The starting design is a 123-residue nanobody that sits against the β-strands of the ATP synthase epsilon chain, using all three CDRs and part of its framework.

Target sequence: MAELNVEIVSEERSIWSGAASAVSARTVNGEIGILPGHTPMLAVLGDGEVVVRTTDGGTVTAQAHGGFFSVDHDRVVIAATSARLGDAAAA

Starting nanobody: QVQLQESGGGLVQAGGSLRLSCTTSGFIDSIYVLSWFRQAPGEEREFVGAIFRRSGGADYADSVKGRFTISRDNAKNTFYLQMNSLKTEDTAVYYCAALARLRGPPPRLVMYWGQGTQVTVSS

A model of the two together, with the target as the first chain:
């Protein structure tokens, strides 16, 4: 099954988790898109949105400040000092 | 559960070096990423860098890239932050933080934090 396991974490709690077909985020080196099968990577988050394309065709957005983005064996973690979900997801 | 203990903080002159340690205990095999953060008085906590426990891949904030290095000693269950070419703006309380997977229904990722160690860089 080709999917990502995504978790968005603020300091002490999970903000959102779920299955995704793709994730994009702003890193300090530019915007990056992650698909299933991506090689292990760790990057510093830049200012901007994290966009998660859920496996059911929906979209989840979050604003994150400070922290890092990681992918390893189809597990994607966005860990930030502060994070919040954006407005309700729209298809 | 994962417990973290920082050590190695202190006073150092600008241009100097300091090595911080983060000793991990408990369910250490659950640790996915070990990271360092810092916080100066009156400021938000700032990401410094992180390392994957398994692969050793690492990255750093631009403000410290090239000066700071994270490493791991598996035999001692300890992660290090080597800080070189220190500047007065590096003065802060430094925290290690472990992103670990808790088993259970449902499984989840949780950040564990140490208590912090003070680093003071004088001019």
């Amino acid at each position: 099954m080709a999917e990502l396991n995504v978790e968005i974490v603020s300091e002490e709690r999970s903000i959102w988790s779920g299955a995704a077909s793709a994730v994009s985020a702003r890193t300090v080196n530019g915007e990056i898109g992650i698909l299933p099968g991506h090689t292990p990577m760790l990057a510093v988050l830049g200012d901007g949105e994290v966009v998660v394309r859920t496996t059911d065709g929906g979209t989840v957005t979050a604003q994150a400040h400070g922290g890092f983005f990681s992918v390893d064996h189809d597990r994607v973690v966005i860990a930030a000092t502060s994070a919040r979900l954006g407005d309700a997801a729209a298809a | 559960q994962v417990q973290l203990q920082e050590s190695g903080g202190g006073l150092v002159q600008a241009g100097g070096s300091l090595r911080l340690s983060c000793t991990t205990s408990g369910f250490i095999d659950s640790i996915y990423v070990l990271s360092w953060f810092r916080q100066a008085p009156g400021e938000e906590r700032e990401f410094v860098g992180a390392i994957f426990r398994r692969s050793g891949g690492a990255d750093y904030a631009d403000s410290v890239k090239g000066r700071f290095t994270i490493s791991r000693d598996n035999a001692k269950n300890t992660f290090y932050l080597q800080m070189n070419s220190l500047k007065t703006e590096d003065t802060a309380v430094y925290y290690c933080a472990a992103l670990a997977r808790l088993r259970g229904p449902p499984p989840r990722l949780v950040m564990y934090w140490g208590q912090g160690t003070q680093v003071t860089v004088s001019s």

The structures and binding outcomes here are all predictions, with no affinity measurements behind them. Residues are numbered sequentially along each chain, without an antibody numbering scheme.

Binder residues V33, F47 and A50 gather around target F68. To one side, binder F52 lies across target M41, L42, S70 and D72, while binder Y32 rests against target D72, R75 and V77. In CDR3, L99 and L109 also meet target V77. Each variant is compared with the parent sequence, meaning the best design up to that point.

## Variant 1: R108→L

R108 in CDR3 only grazes target E7. With leucine there, predicted binding is reduced, and the model cannot place the nanobody reliably. The arginine may offer a useful attraction to the glutamate even without close packing.

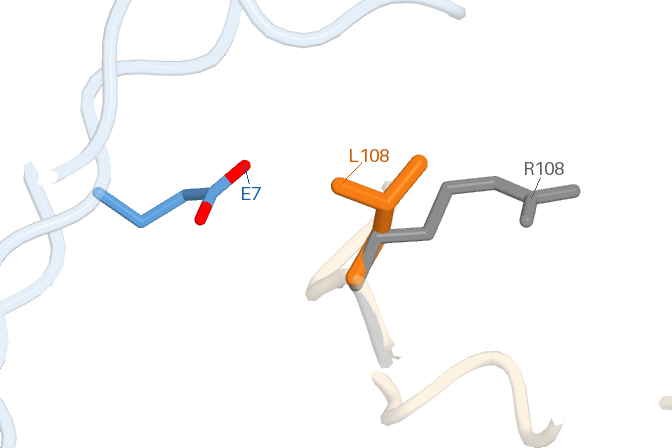
R108→L beside target E7, with the old side chain in gray, the new one in orange and the target in blue. These views use one predicted model apiece and draw its polar contacts as dashes; the text counts only contacts that most of the models share.

## Variant 2: M111→V

M111, also in CDR3, lightly brushes target V9, E11, F68 and A79. Valine comes out behind in the prediction and yields no trustworthy pose. A short, β-branched side chain probably cannot follow this surface as a long, flexible methionine does.

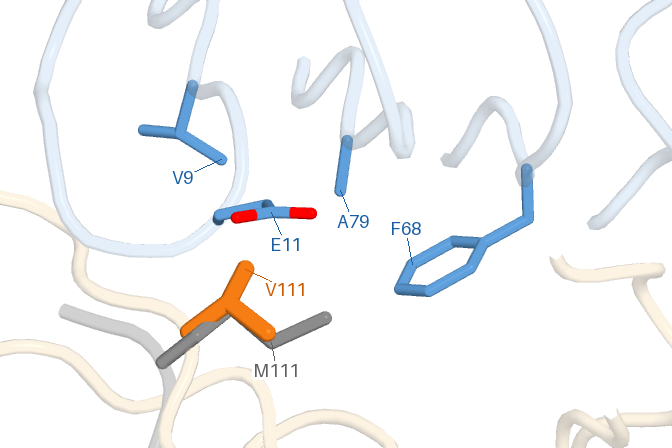
M111→V with target V9, E11, F68 and A79.

## Variant 3: R54→W + M111→S

R54 in CDR2 has only a glancing contact with target H73, and binder M111 skims the patch around target F68. Together the mutations give a predicted loss, with the binding geometry unresolved. Losing methionine's reach would fit the valine result, but the bulky tryptophan could also be responsible.

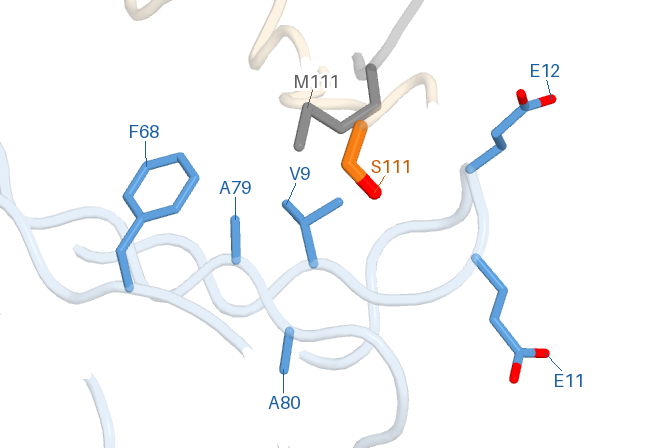
M111→S with target V9, E11, E12, F68, A79 and A80.

## Variant 4: Y32→Q + R101→L

Y32 in CDR1 leans on target D72, R75 and V77 and hydrogen-bonds to the backbone of D72 and R75. In CDR3, R101 sits near the like charge of target R75. Predicted binding is reduced, and no dependable pose emerges. Any relief from charge repulsion may be outweighed by losing the tyrosine, though the two effects cannot be separated.

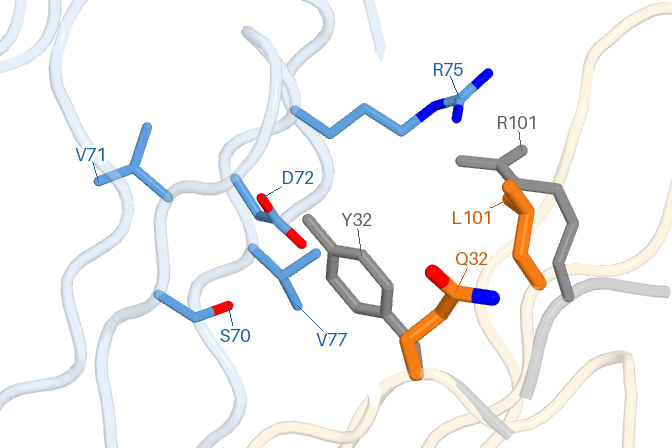
Y32→Q + R101→L laid onto the parent's pose, near target S70, D72, R75 and V77.

## Variant 5: Y32→W

Here the tyrosine against target D72, R75 and V77 is changed alone. The variant falls behind in the prediction, and its placement is uncertain. Aromatic character seems insufficient: tryptophan is larger and lacks the hydroxyl that can bond to the target backbone.

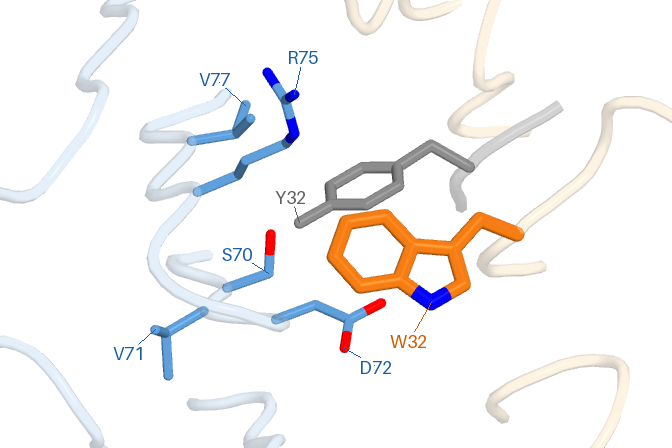
Y32→W with target S70, V71, D72, R75 and V77.

## Variant 6: G57→I

G57 in CDR2 has no side chain and scarcely reaches target L42. Isoleucine brings a large predicted gain, and this variant becomes the parent sequence.

I57 itself only brushes target P40 and L42, while elsewhere binder S35 now meets target F68 and binder L109 meets target R75. The light local contact hardly explains so large a change. Replacing a flexible glycine may steady CDR2 and help the whole interface settle.

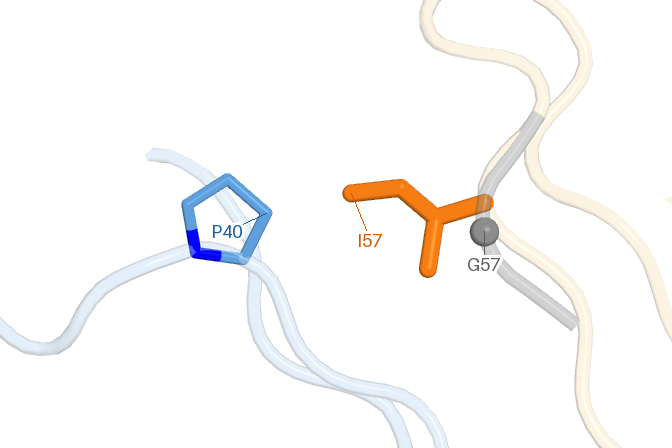
G57→I beside target P40.

## Variant 7: Y32→F + F52→L

Binder Y32 contacts target D72, R75 and V77, with a hydrogen bond to the R75 backbone. F52 in CDR2 spans target M41, L42, S70 and D72. Against the new parent, predicted binding is reduced.

F32 keeps only target V77, and L52 only target L42. Other contacts shift, and binder L109 loses its backbone hydrogen bond to target E7. Thinner coverage around target D72 is a plausible cause, to which either mutation could contribute.

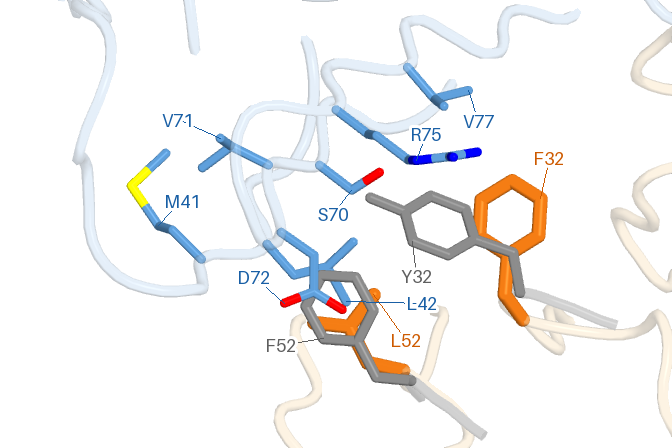
Y32→F + F52→L with target M41, L42, S70, D72, R75 and V77.

## Variant 8: L99→Y + L109→Y

In CDR3, L99 lies against target F68 and V77. L109 contacts target E7 and R75 and makes the backbone hydrogen bond to E7. The double tyrosine comes out behind in the prediction.

Y99 now touches target F68 and A79, and Y109 touches target E7 and V77 without the hydrogen bond. One or both rings may push CDR3 out of register with the target strand.

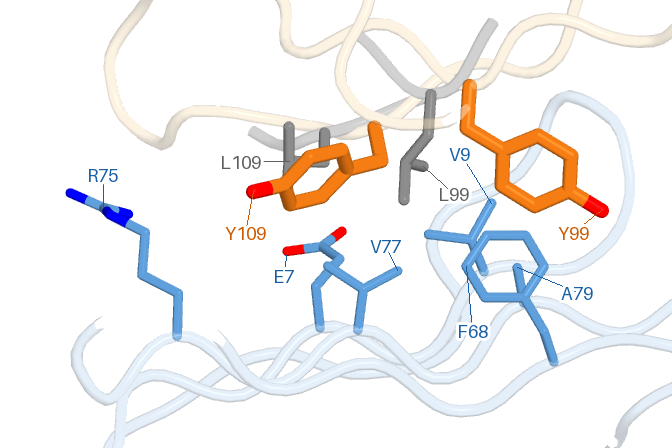
L99→Y + L109→Y with target E7, V9, F68, R75, V77 and A79.

## Variant 9: F52→M

This mutation replaces the CDR2 ring that covers target M41, L42, S70 and D72. Predicted binding is improved, so M52 joins I57 in the parent sequence.

Methionine retains target L42 and D72. Around it, binder I57 settles onto target P40, binder D59 moves from target L42 to V44, and binder M111 gains target E12, although binder Y32 and F37 give up some packing. A flexible side chain may fit this partly polar spot more easily and let other positions seat better.

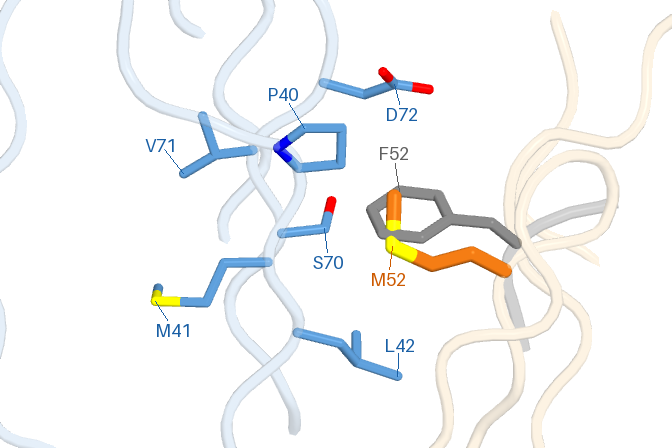
F52→M with target P40, M41, L42, S70, V71 and D72.

## Variant 10: A50→V + M52→F

A50 in CDR2 sits just within reach of target L42 and F68, and binder M52 contacts target L42 and D72. The predicted loss is large, and the model finds no convincing arrangement. Restoring phenylalanine undoes the previous gain, and valine may add crowding, but its share is unknown.

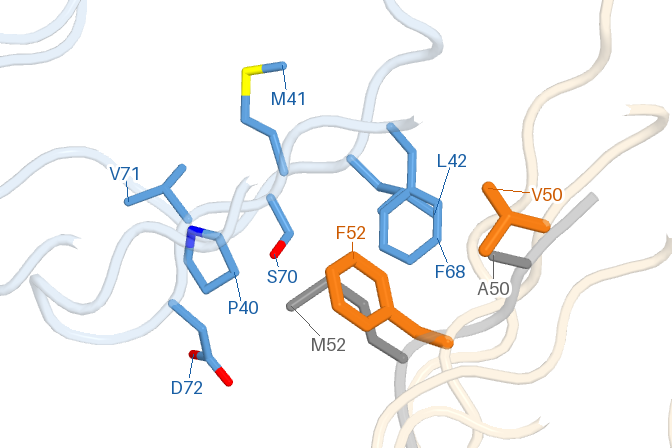
A50→V + M52→F with target M41, L42, F68, S70 and D72.

## Variant 11: D59→L

D59 in CDR2 rests against target V44. Swapping it for leucine sharply reduces predicted binding.

L59 spreads over target L42, A43 and V44, which looks like a good hydrophobic match. However, binder M52 loses target D72, binder L109 loses target V77, and binder M111 loses target E12. The local packing may come at the expense of the wider fit, or the negative charge may matter in a way the contacts do not reveal.

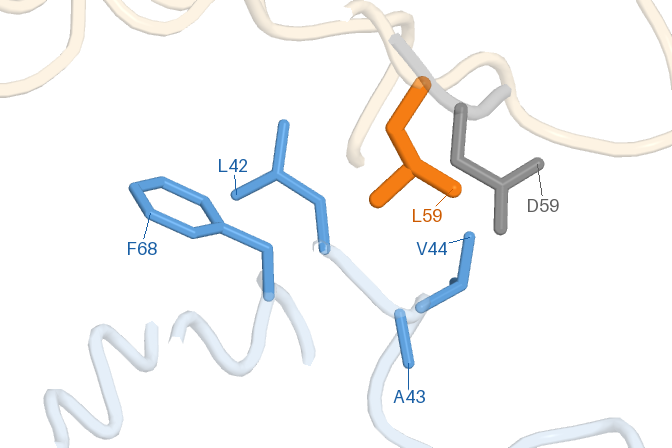
D59→L with target L42, A43, V44 and F68.

## Variant 12: M52→Y

Binder M52 bridges target L42 and D72. Tyrosine comes out far behind in the prediction.

Y52 touches target M41, L42 and D72 and hydrogen-bonds to target S70 and the backbone of M41 and V71, so its own contacts do not explain the loss. Elsewhere, binder I57 leaves target P40 and binder M111 leaves target E12. Both contacts arrived with methionine, suggesting that a rigid ring here changes how the nanobody sits.

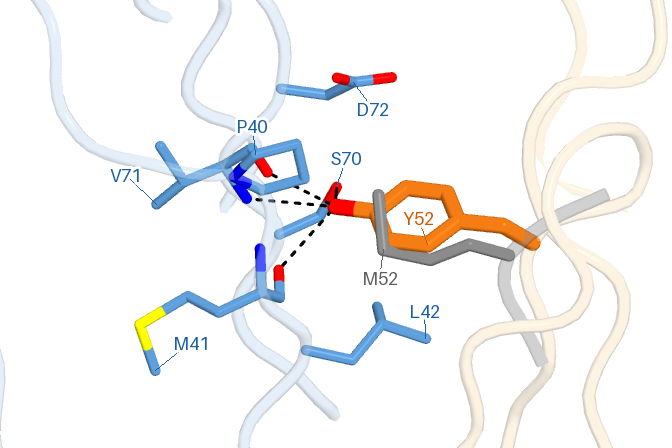
M52→Y with target P40, M41, L42, S70, V71 and D72.

## Variant 13: V33→W + L99→G

V33 in CDR1 touches target F68, and L99 in CDR3 touches target F68 and V77. Enlarging one side chain while removing the other gives a predicted loss.

W33 reaches target V9, F68, V77 and A79, while G99 makes no lasting contact. Binder M52 also loses target D72, and binder M111 loses target E12. Tryptophan covers the leucine's ground but may shift the interface, and glycine may loosen CDR3.

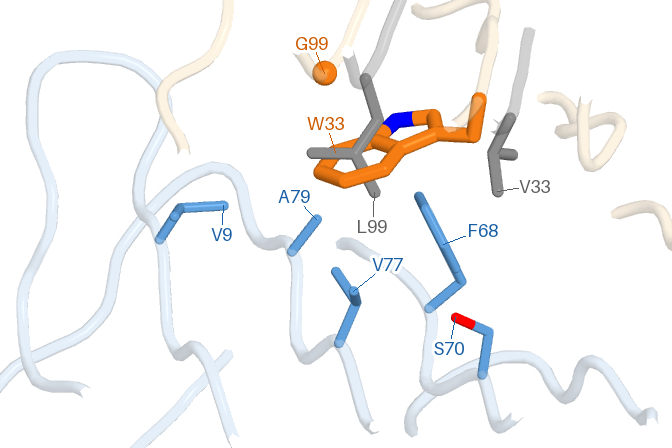
V33→W + L99→G with target V9, F68, S70, V77 and A79.

## Variant 14: R108→L

This mutation is now made in the parent carrying M52 and I57, where R108 still just skims target E7. Predicted binding is again reduced. L108 has faint contacts with target E7 and S17, and binder M111 slips off target E12. A loss in both backgrounds is consistent with a helpful positive charge near this acidic stretch.

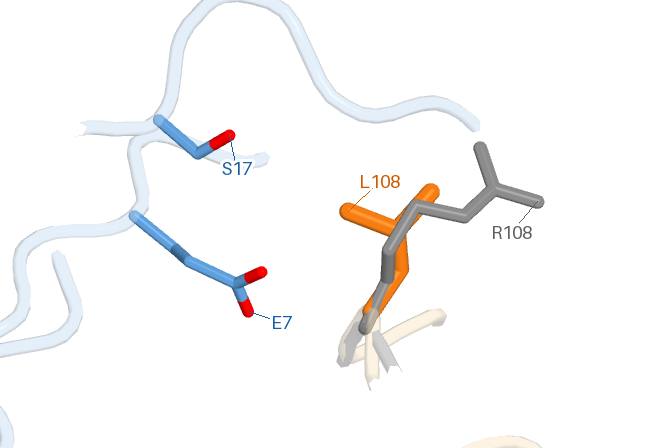
R108→L with target E7 and S17.

## Variant 15: D59→E + L109→H

Binder D59 contacts target V44. Binder L109 lies against target E7 and V77, with a backbone hydrogen bond to E7. The pair comes out ahead in the prediction, and both mutations enter the parent sequence.

E59 keeps the negative charge and reaches target L42 and A43. H109 preserves the backbone bond, adds a side-chain hydrogen bond to target E7, and nestles among target E7, R75 and V77. Binder F37 also regains target G67. The added polar bond is an appealing explanation, but neither mutation is tested alone.

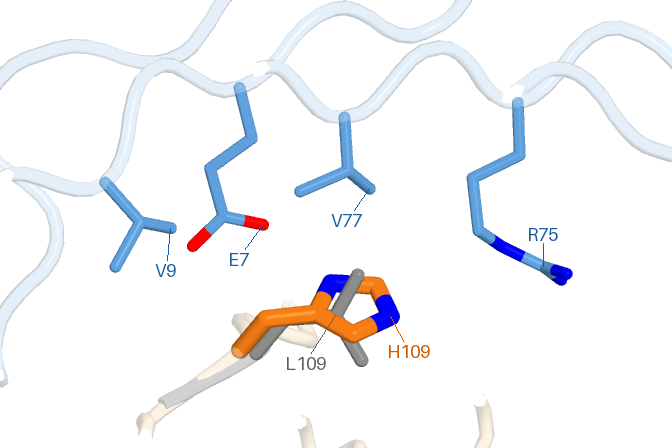
L109→H with target E7, V9, R75 and V77.

## Variant 16: Y32→K + M111→R

In this parent, binder Y32 hydrogen-bonds to target S70 and touches target D72 and V77. Binder M111 contacts target E12 and F68 and pairs backbone to backbone with E12. The result is a predicted loss.

The nanobody adopts a different pose, with K32 touching target T81 and forming a salt bridge to target E11, while R111 merely grazes target V44. The salt bridge apparently does not make up for the arrangement it replaces.

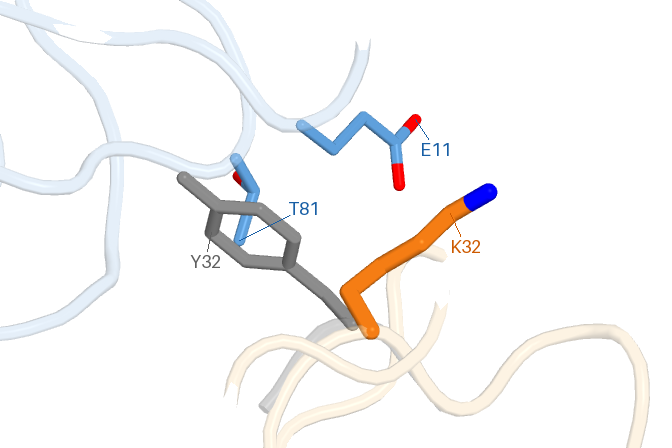
Y32→K with target E11 and T81, the parent binder laid onto the new pose.

## The best design and what the target favors

Variant 15 is the best overall and is far ahead of the start in the prediction. It carries F52→M + G57→I + D59→E + L109→H, and its interface is modelled with confidence.

Final nanobody: QVQLQESGGGLVQAGGSLRLSCTTSGFIDSIYVLSWFRQAPGEEREFVGAIMRRSGIAEYADSVKGRFTISRDNAKNTFYLQMNSLKTEDTAVYYCAALARLRGPPPRHVMYWGQGTQVTVSS

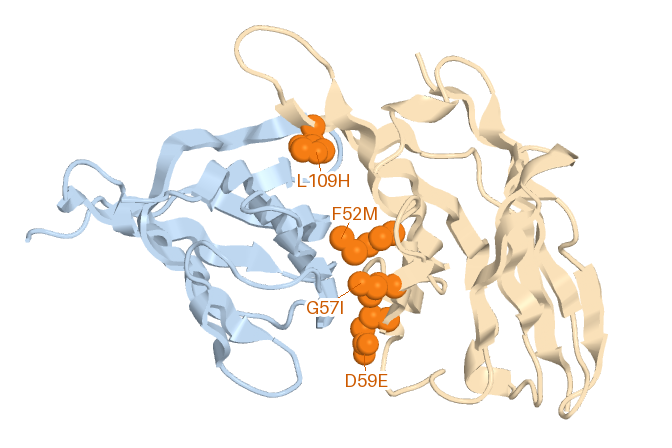
The final complex, with the target in pale blue, the binder in pale orange and side chains that differ from the start as orange spheres.

The predictions favor a largely hydrophobic center around target F68, supplied by binder V33, S35, F47, L99 and M111. The framework takes part too: F37 and F47 meet target G67, and binder E44 hydrogen-bonds to target H65, although no variant tests these positions.

In CDR2, they favor a flexible methionine at 52 between target L42 and D72, isoleucine over glycine at 57 beside target P40, and an acidic residue at 59. In CDR1, tyrosine at 32 offers both a ring and a hydroxyl near target S70 and D72. CDR3 does best with leucine at 99, arginine at 108, methionine at 111, and a residue at 109 that preserves the backbone bond to target E7, as histidine does.

The predictions disfavor aromatic rings at binder position 52, leucine at 59 or 108, tryptophan at 32 and a short side chain at 111. Extra bulk at 33, 50, 99 or 109 is also suspect, though that evidence comes only from paired mutations. Above all, they favor side chains that keep the whole interface seated, from target P40 to E12, over those that add local contacts while loosening others.